# Mutating an antibody Fv against a BON domain-containing protein

The target is a BON domain-containing protein from a Chloroflexota bacterium.

Target sequence: MGDPPPVRGDLRPVSEPRPDYLPEAIREKLIHDPRVAEQDLRVEVRAHRVMLGGNVSSPQLKQRITEVAKELLPDYEVVNETTVVPAAEPDGEEPVS

Starting Fv, numbered sequentially along each chain: VH: QVQLVQSGAEVKKPGASVKVSCKASGYTFNDYLMQWVRQAPGQGLEWMGEILPLFGDTEYTENFKDRVTMTRDTSTSTVYMELSSLRSEDTAVYYCARDGEDYDDGKRDMVWGQGTLVTVSS VL: DIQMTQSPSSLSASVGDRVTITCGASENINNKLNWYQQKPGKAPKLLIYGASNLEDGVPSRFSGSGSGTDFTLTISSLQPEDFATYYCQNYYSTPLTFGQGTKVEIK

The predicted pose of the binder on its target:
């Protein structure tokens, strides 16, 4: 007879987390840039290199994310390792135009 | 060797402004948050705000947002905190502190400056 | 803003005593809590981060526990150098509020 977590009684406004970890601070900056349409980005930092991962919906978006990142991080090498995963994979080919 | 060296003590009159510097060395300056904390005589610690030097983005507590400005100079690895419209209750020791999780080893390294006494007297 | 409430405000203790200081947060801070020690005229020194992780170089008699909103700093056997003021700090969300401090004095 354990009580369920008292979610209703413990549901209090939760303050927004502070990004005090550099890869997360960079990620937050990128995903809030209006030119970036993807929220599924991962960021790693090694020395002077910023590596981007995750899935993006098109090669055009992948390129745009890279350019935004280079603009924000002019003193870093930006390496975009995101994978292009098209929005759909229908039985017939989806025309991309 | 990570080190934060702050500018020297200041004596100001009410209504003036003060600008305290915090020069960093021994680490990648842009990569870590720099926070400012003050302590009035005999009182506790009060967080004022922070800056991420990489982007220059700042967050200030509500009590100070209309009077404080934090800036950085990446060429000298220096953060500045300017507090305007000084009052006698602004008399305090002002500390800078480097904050943030180290992205190389995952540990949390905190480094504090030596503190700067600002005295506001009429 | 997240409020941090420390208890007690002060305490007197003898060398060898077990000392317990509590810190309550006004909302869940996901264990993003620092404990500091401060001696007169000195900057604060980080003892514990993430509620329970001992900073390098801090003696093992210091420990942190708790989760969610209720946190405890314990000194298992108080030493002469431990007489100081202790602060907790939320670092989950800005403003990074401190508790009001707990002064540990020699009895």
């Amino acid at each position: 007879m354990g009580d369920p977590p008292p979610v209703r009684g413990d549901l209090r406004p939760v303050s927004e987390p502070r990004p005090d970890y550099l890869p997360e601070a960079i990620r937050e900056k990128l995903i809030h840039d209006p030119r970036v349409a993807e929220q599924d980005l991962r960021v790693e930092v090694r020395a002077h290199r910023v590596m981007l991962g995750g899935n993006v919906s098109s090669p055009q978006l992948k390129q745009r994310i890279t350019e935004v990142a280079k603009e924000l991080l002019p003193d870093y090498e930006v390496v975009n390792e995101t994978t292009v995963v098209p929005a759909a994979e229908p039985d017939g080919e989806e025309p991309v135009s | 060797q990570v080190q934060l060296v702050q500018s020297g003590a200041e004596v100001k009159k009410p209504g003036a402004s003060v600008k305290v510097s915090c020069k960093a060395s021994g680490y990648t300056f842009n990569d870590y948050l720099m926070q400012w904390v003050r302590q009035a005589p005999g009182q506790g610690l009060e967080w004022m705000g922070e800056i991420l030097p990489l982007f220059g983005d700042t967050e200030y507590t509500e009590n100070f947002k209309d009077r404080v400005t934090m800036t950085r100079d990446t060429s000298t690895s220096t953060v500045y905190m300017e507090l305007s419209s000084l009052r006698s209750e602004d008399t305090a020791v002002y500390y800078c502190a480097r904050d943030g999780e180290d992205y190389d080893d995952g540990k949390r390294d905190m480094v504090w400056g030596q503190g700067t006494l600002v005295t506001v007297s009429s | 803003d997240i409020q941090m409430t420390q208890s007690p405000s002060s305490l007197s203790a003898s060398v060898g005593d077990r000392v317990t200081i509590t810190c309550g947060a006004s909302e869940n801070i996901n264990n993003k809590l620092n404990w500091y020690q401060q001696k007169p005229g000195k900057a604060p020194k980080l003892l514990i981060y993430g509620a329970s992780n001992l900073e390098d170089g801090v003696p093992s008699r210091f420990s942190g526990s708790g989760s969610g909103t209720d946190f405890t700093l314990t000194i298992s056997s108080l030493q002469p150098e431990d007489f100081a003021t202790y602060y907790c700090q939320n670092y989950y969300s800005t403003p990074l509020t401190f508790g009001q401090g707990t002064k540990v004095e020699i009895k």

All structures and effects on binding described here are computational predictions, not measurements.

1. Heavy D31V + light L96T comes out behind the starting design in the prediction. In CDR-H1, heavy D31 packs against target L22 and hydrogen-bonds to target Y76, whereas valine touches both but cannot form that bond. Light T96, in CDR-L3, still rests against target R18. The lost hydrogen bond is a plausible cost, although the pose also shifts.

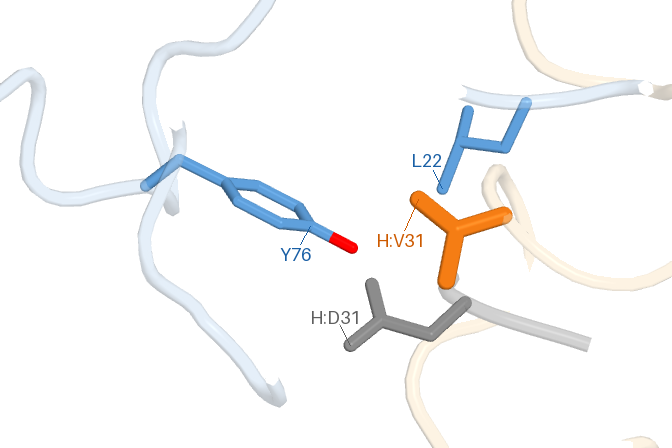
Heavy D31V beside target L22 and Y76, with the old side chain gray, the new one orange and target residues blue. Here and below, any dashes link polar atoms that lie close in one sampled model; only those that persist from model to model count as bonds in the text.

2. With heavy L54Y + light E27R, the prediction again falls behind the start. The larger tyrosine in CDR-H2 keeps contact with target L73 and Y76 but exchanges target I26 for L22. In CDR-L1, light E27 hydrogen-bonds to the side chain and backbone of target S15, which arginine only grazes. That site may prefer an acceptor such as carboxylate.

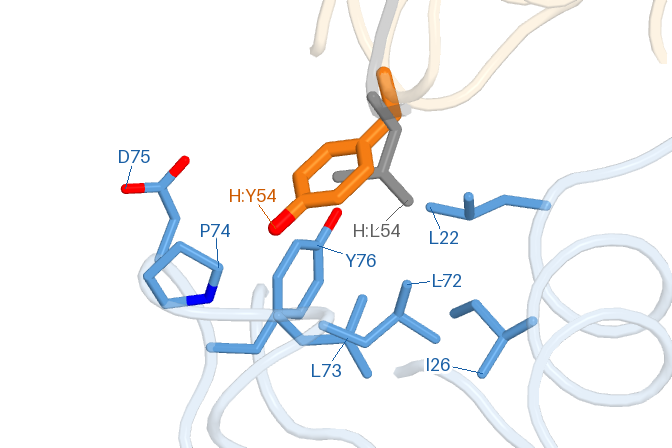
Heavy L54Y among target L22, I26, L73 and Y76.

3. The conservative pair light E27D + light Y92F also comes out behind the start. Aspartate makes no stable contact, suggesting that it is too short to reach target S15. Light F92, in CDR-L3, still lies against target P17, but its backbone hydrogen bond with target R18 disappears, as does the bond from light S93 to the backbone of target E16.

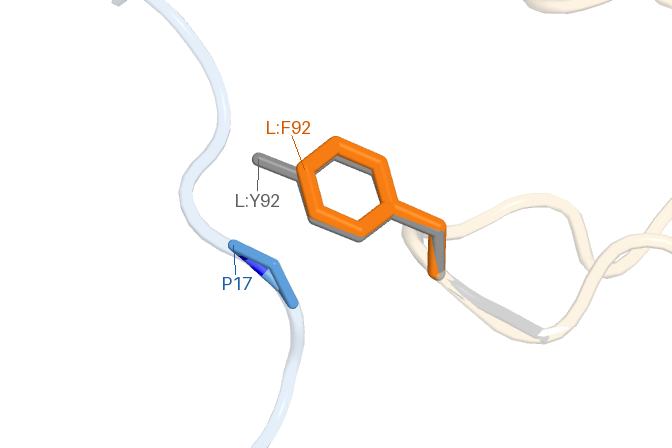
Light Y92F next to target P17, with the old binder laid onto the new pose.

4. Heavy T28S + heavy G100E + heavy Y103K + heavy D104E comes out ahead in the prediction and becomes the current lead. In CDR-H3, heavy Y103 packs against target Y21, L22, P23 and V45, while its lysine replacement only brushes target D20, P23 and V45. The other new residues make little or no contact. Heavy L33 now meets target Y21 instead of D20, and heavy L52 gains target Y21 and L22. Removing the tyrosine may let these leucines settle onto the helix, but no mutation can be credited alone.

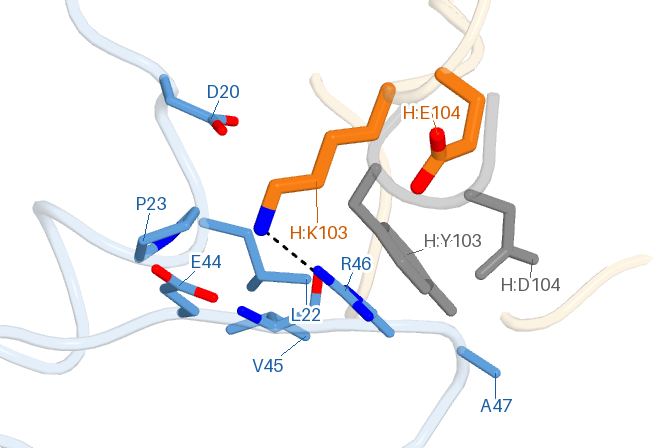
Heavy Y103K + heavy D104E near target D20, P23, V45 and R46.

5. The prediction puts heavy S28T + heavy K103Y + heavy D105S + heavy D109E far behind the current lead. The restored tyrosine reclaims target Y21, and heavy L33 and L52 lose their new contacts, consistent with competition for one surface. Heavy T28 leans on target H48. Heavy positions 105 and 109 have no stable target contact before or after, so any effect there is probably indirect.

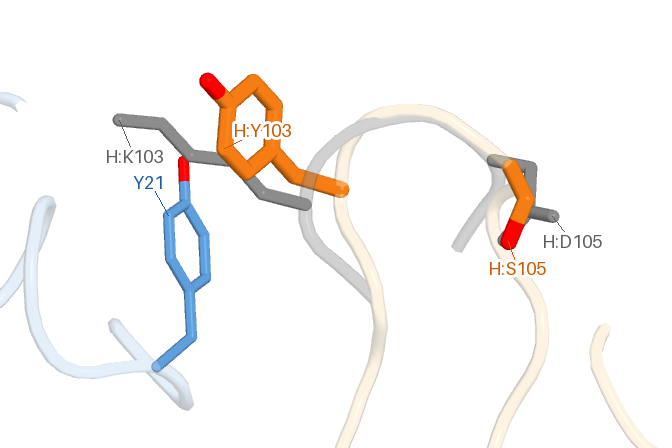
Heavy K103Y + heavy D105S with target Y21, the old binder superimposed on the new pose.

6. Heavy L52V + light Y92S lands far behind the current lead. Both side chains shrink: valine in CDR-H2 keeps target Y21 but loses target L22, and serine gives up the packing against target P17 and the backbone bond with target R18. The pose shifts and contacts with target S15 are lost, suggesting that one or both larger residues help seat the Fv.

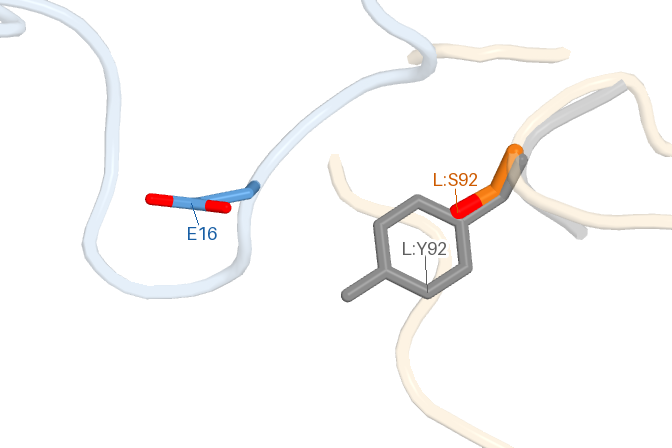
Light Y92S near target E16, with the old binder overlaid on the new pose.

7. Combining heavy L33W + heavy F55I + heavy R108Q + light S93H leaves the mutant far behind in the prediction. In the current lead, heavy F55 of CDR-H2 nestles among target A25, I26, K29 and L72, while heavy L33 and light S93 engage target Y21 and E16, respectively. Heavy R108 lies near the like-charged target R18. The mutant cannot be placed reliably, so its contacts offer no explanation.

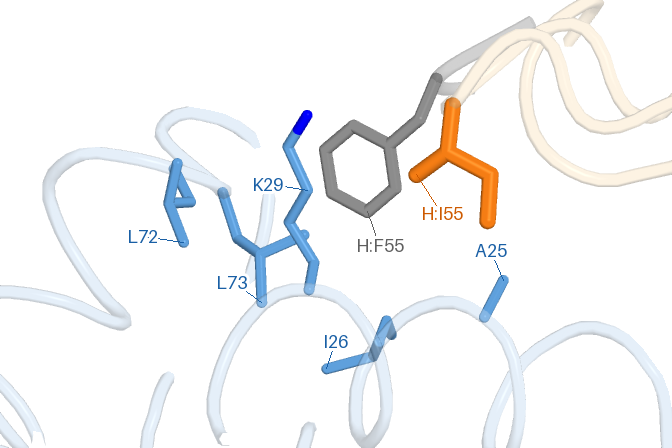
Heavy F55I among target A25, I26, K29, L72 and L73, with the mutant laid onto the earlier design's pose.

8. Light N30D + light T94N moves ahead in the prediction, and both mutations join those of mutant 4 in the current lead. Where light T94 in CDR-L3 simply rests against target R18, asparagine forms a hydrogen bond, its amide oxygen being a natural acceptor for arginine. Light position 30, in CDR-L1, has no stable contact either way. The new bond is the likelier cause, though it is not tested alone.

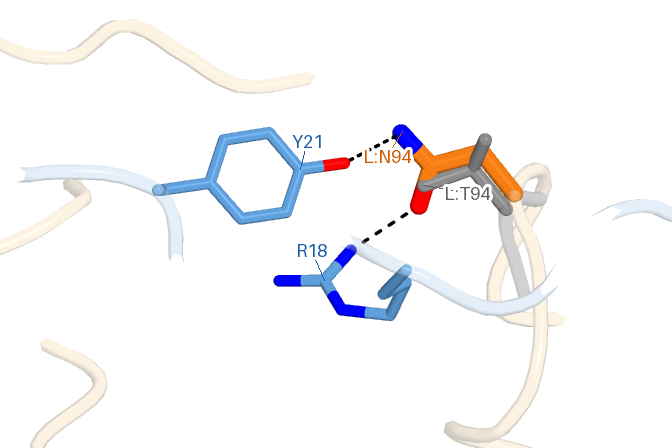
Light T94N beside target R18 and Y21.

9. Heavy S28D + heavy D31R + heavy L33S + heavy F55Y comes out far behind this new lead. The lead's hydrogen bonds from heavy S28 and D31 to target H48 are lost, along with that from heavy D31 to target Y76. Heavy S33 bonds to target R18 in place of leucine's packing against target Y21. Heavy Y55 loses target I26, L72 and L73, perhaps because its hydroxyl suits this nonpolar patch poorly.

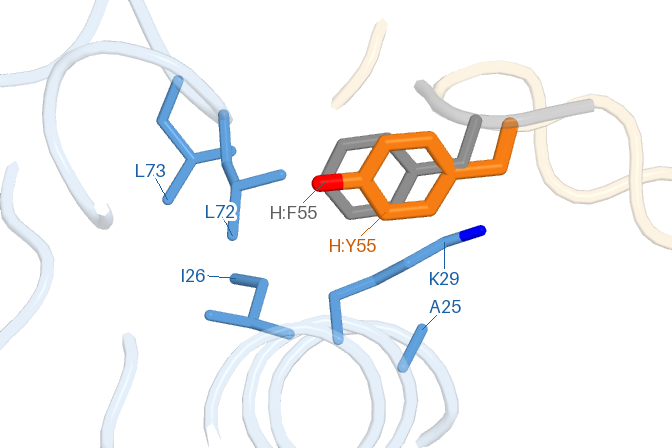
Heavy F55Y with target A25, I26, K29, L72 and L73.

10. For heavy D31K + heavy L52I + light Y91D + light L96S, the predicted result is far behind the current lead. Light D91, in CDR-L3, gains a salt bridge to target R18, but heavy E50 loses its own and light S96 scarcely reaches that arginine. Heavy K31 bonds to the backbone of target D75 instead of to target H48 and Y76, while heavy I52 retains leucine's partners. In the shifted pose, new interactions appear to displace existing ones.

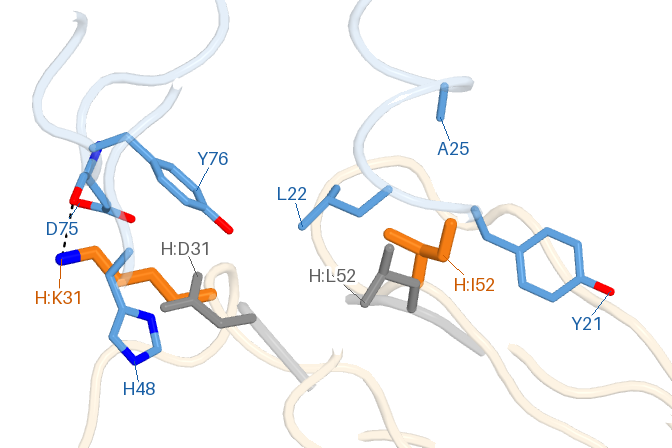
Heavy D31K + heavy L52I near target Y21, L22, H48, D75 and Y76.

11. Heavy D57W + light Y92A falls far behind in the prediction. Tryptophan in CDR-H2 spreads over target P6, A25, E28 and K29, where aspartate hardly made contact. Alanine keeps the backbone bond with target R18 but loses target P17. The pose moves, separating heavy L52 from target L22 and heavy F55 from target L72. The added surface apparently does not repay these losses.

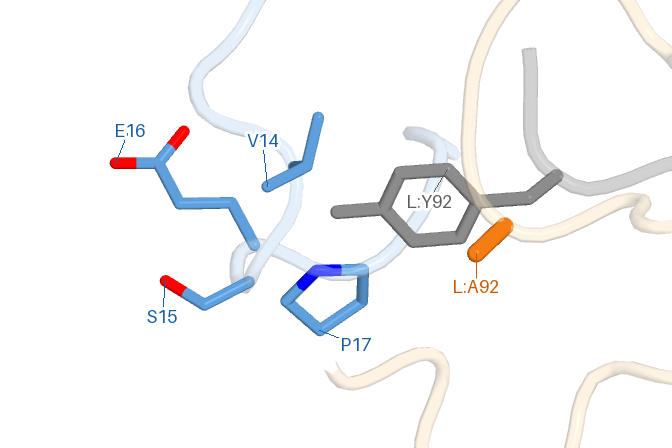
Light Y92A alongside target V14, S15, E16 and P17.

12. The prediction places heavy S28T + heavy D57T + light Y91D + light N94T behind the current lead. Light D91 again forms a salt bridge with target R18, but the hydrogen bond from light position 94 to that arginine is gone. Heavy T28 touches target H48 without serine's hydrogen bond, and heavy T57 has no stable partner. The lost bonds may outweigh the extra charge pair.

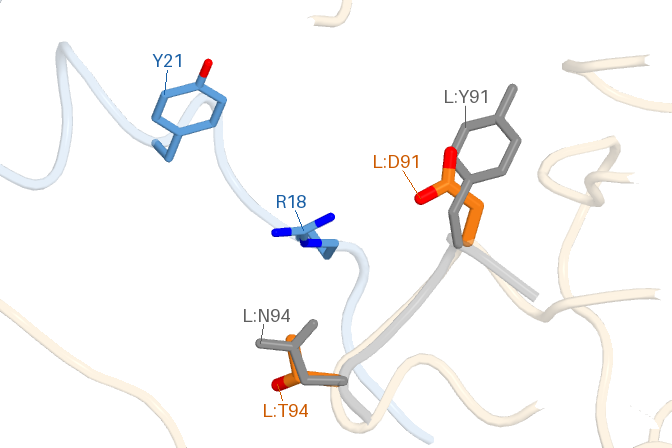
Light N94T + light Y91D beside target R18 and Y21.

13. Heavy L33I + heavy K103Y + light S93F + light L96Q ends up far behind the current lead. Isoleucine preserves contact with target Y21, but tyrosine cannot make the salt bridge that heavy K103 forms with target D20 in the lead. Light F93 covers target S15 to P17 at the expense of serine's hydrogen bond, and light Q96 only skims target R18. Trading polar bonds for bulk may contribute.

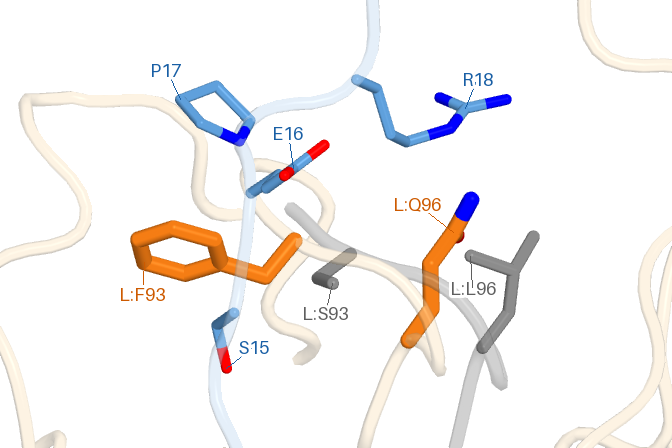
Light S93F + light L96Q along target S15, E16, P17 and R18.

14. With heavy K103Y + light D30G + light E55T + light N94T, the design comes out far behind in the prediction. The two reversions replace the salt bridge to target D20 and the hydrogen bond to target R18 with packing alone. Light positions 30 and 55 lack stable target contacts in both designs, so the reversions are the more evident suspects.

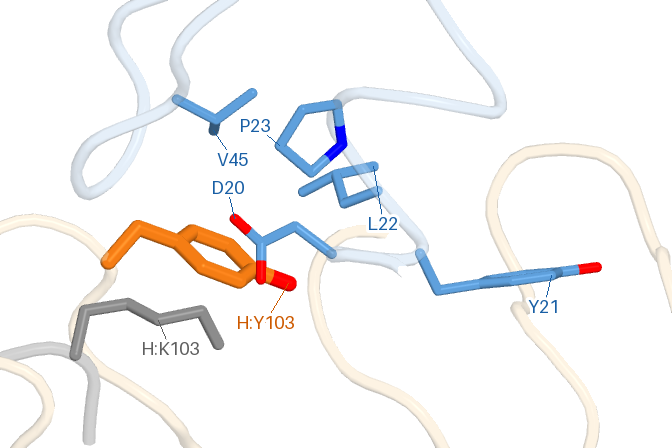
Heavy K103Y near target D20, Y21, L22, P23 and V45.

15. Heavy L33H + heavy F55M trails far behind the current lead in the prediction. Histidine puts a polar ring where leucine meets target Y21, and flexible methionine replaces the phenyl ring lying against target A25, I26, K29, L72 and L73. Poorer hydrophobic packing is plausible, but the mutant's placement is too uncertain to show it.

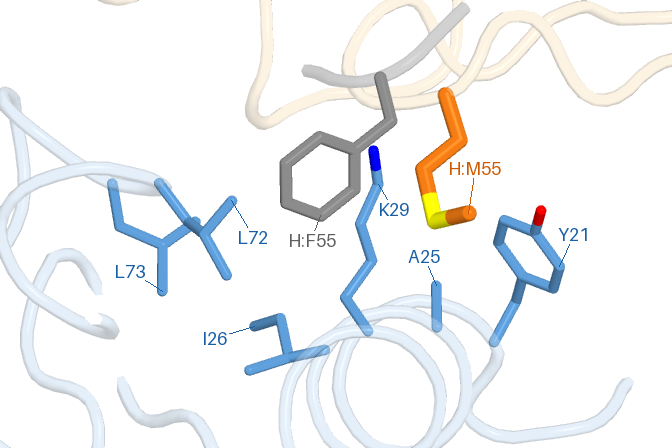
Heavy F55M with target Y21, A25, I26, K29, L72 and L73.

The best design overall is mutant 8, carrying heavy T28S + G100E + Y103K + D104E and light N30D + T94N. It comes out far ahead of the start in the prediction, with a confidently modelled interface.

Final sequence: VH: QVQLVQSGAEVKKPGASVKVSCKASGYSFNDYLMQWVRQAPGQGLEWMGEILPLFGDTEYTENFKDRVTMTRDTSTSTVYMELSSLRSEDTAVYYCARDEEDKEDGKRDMVWGQGTLVTVSS VL: DIQMTQSPSSLSASVGDRVTITCGASENIDNKLNWYQQKPGKAPKLLIYGASNLEDGVPSRFSGSGSGTDFTLTISSLQPEDFATYYCQNYYSNPLTFGQGTKVEIK

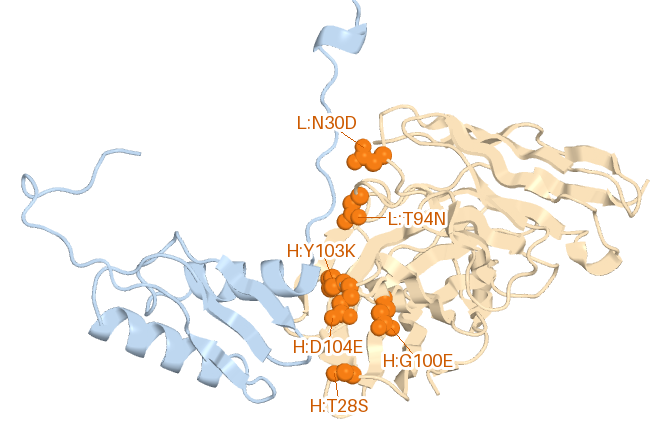
The final complex, with the target pale blue, the binder pale orange and side chains that differ from the start as orange spheres.

Against this target, the predictions favor hydrophobic packing on the helices and well-placed polar bonds to the loops. Heavy L33 and L52 supply medium-sized nonpolar side chains for target Y21 and L22, while heavy L54 and F55 cover the patch around target I26 and L73. Target R18 is best served by the acids heavy E50 and D99, the amide of light N94 and the nonpolar light L96. Along target S15 to P17, the favored partners are a long acid at light 27, tyrosine at light 92 and a small hydroxyl at light 93. Heavy K103 complements target D20, and the short, polar heavy S28 and D31 serve target H48 and Y76.

The predictions disfavor tyrosine at heavy 103, positive charge at heavy 31, small residues at light 92, replacement of heavy F55, and new contacts bought at the cost of established ones. Because every mutant combines mutations, each single-position preference remains an inference.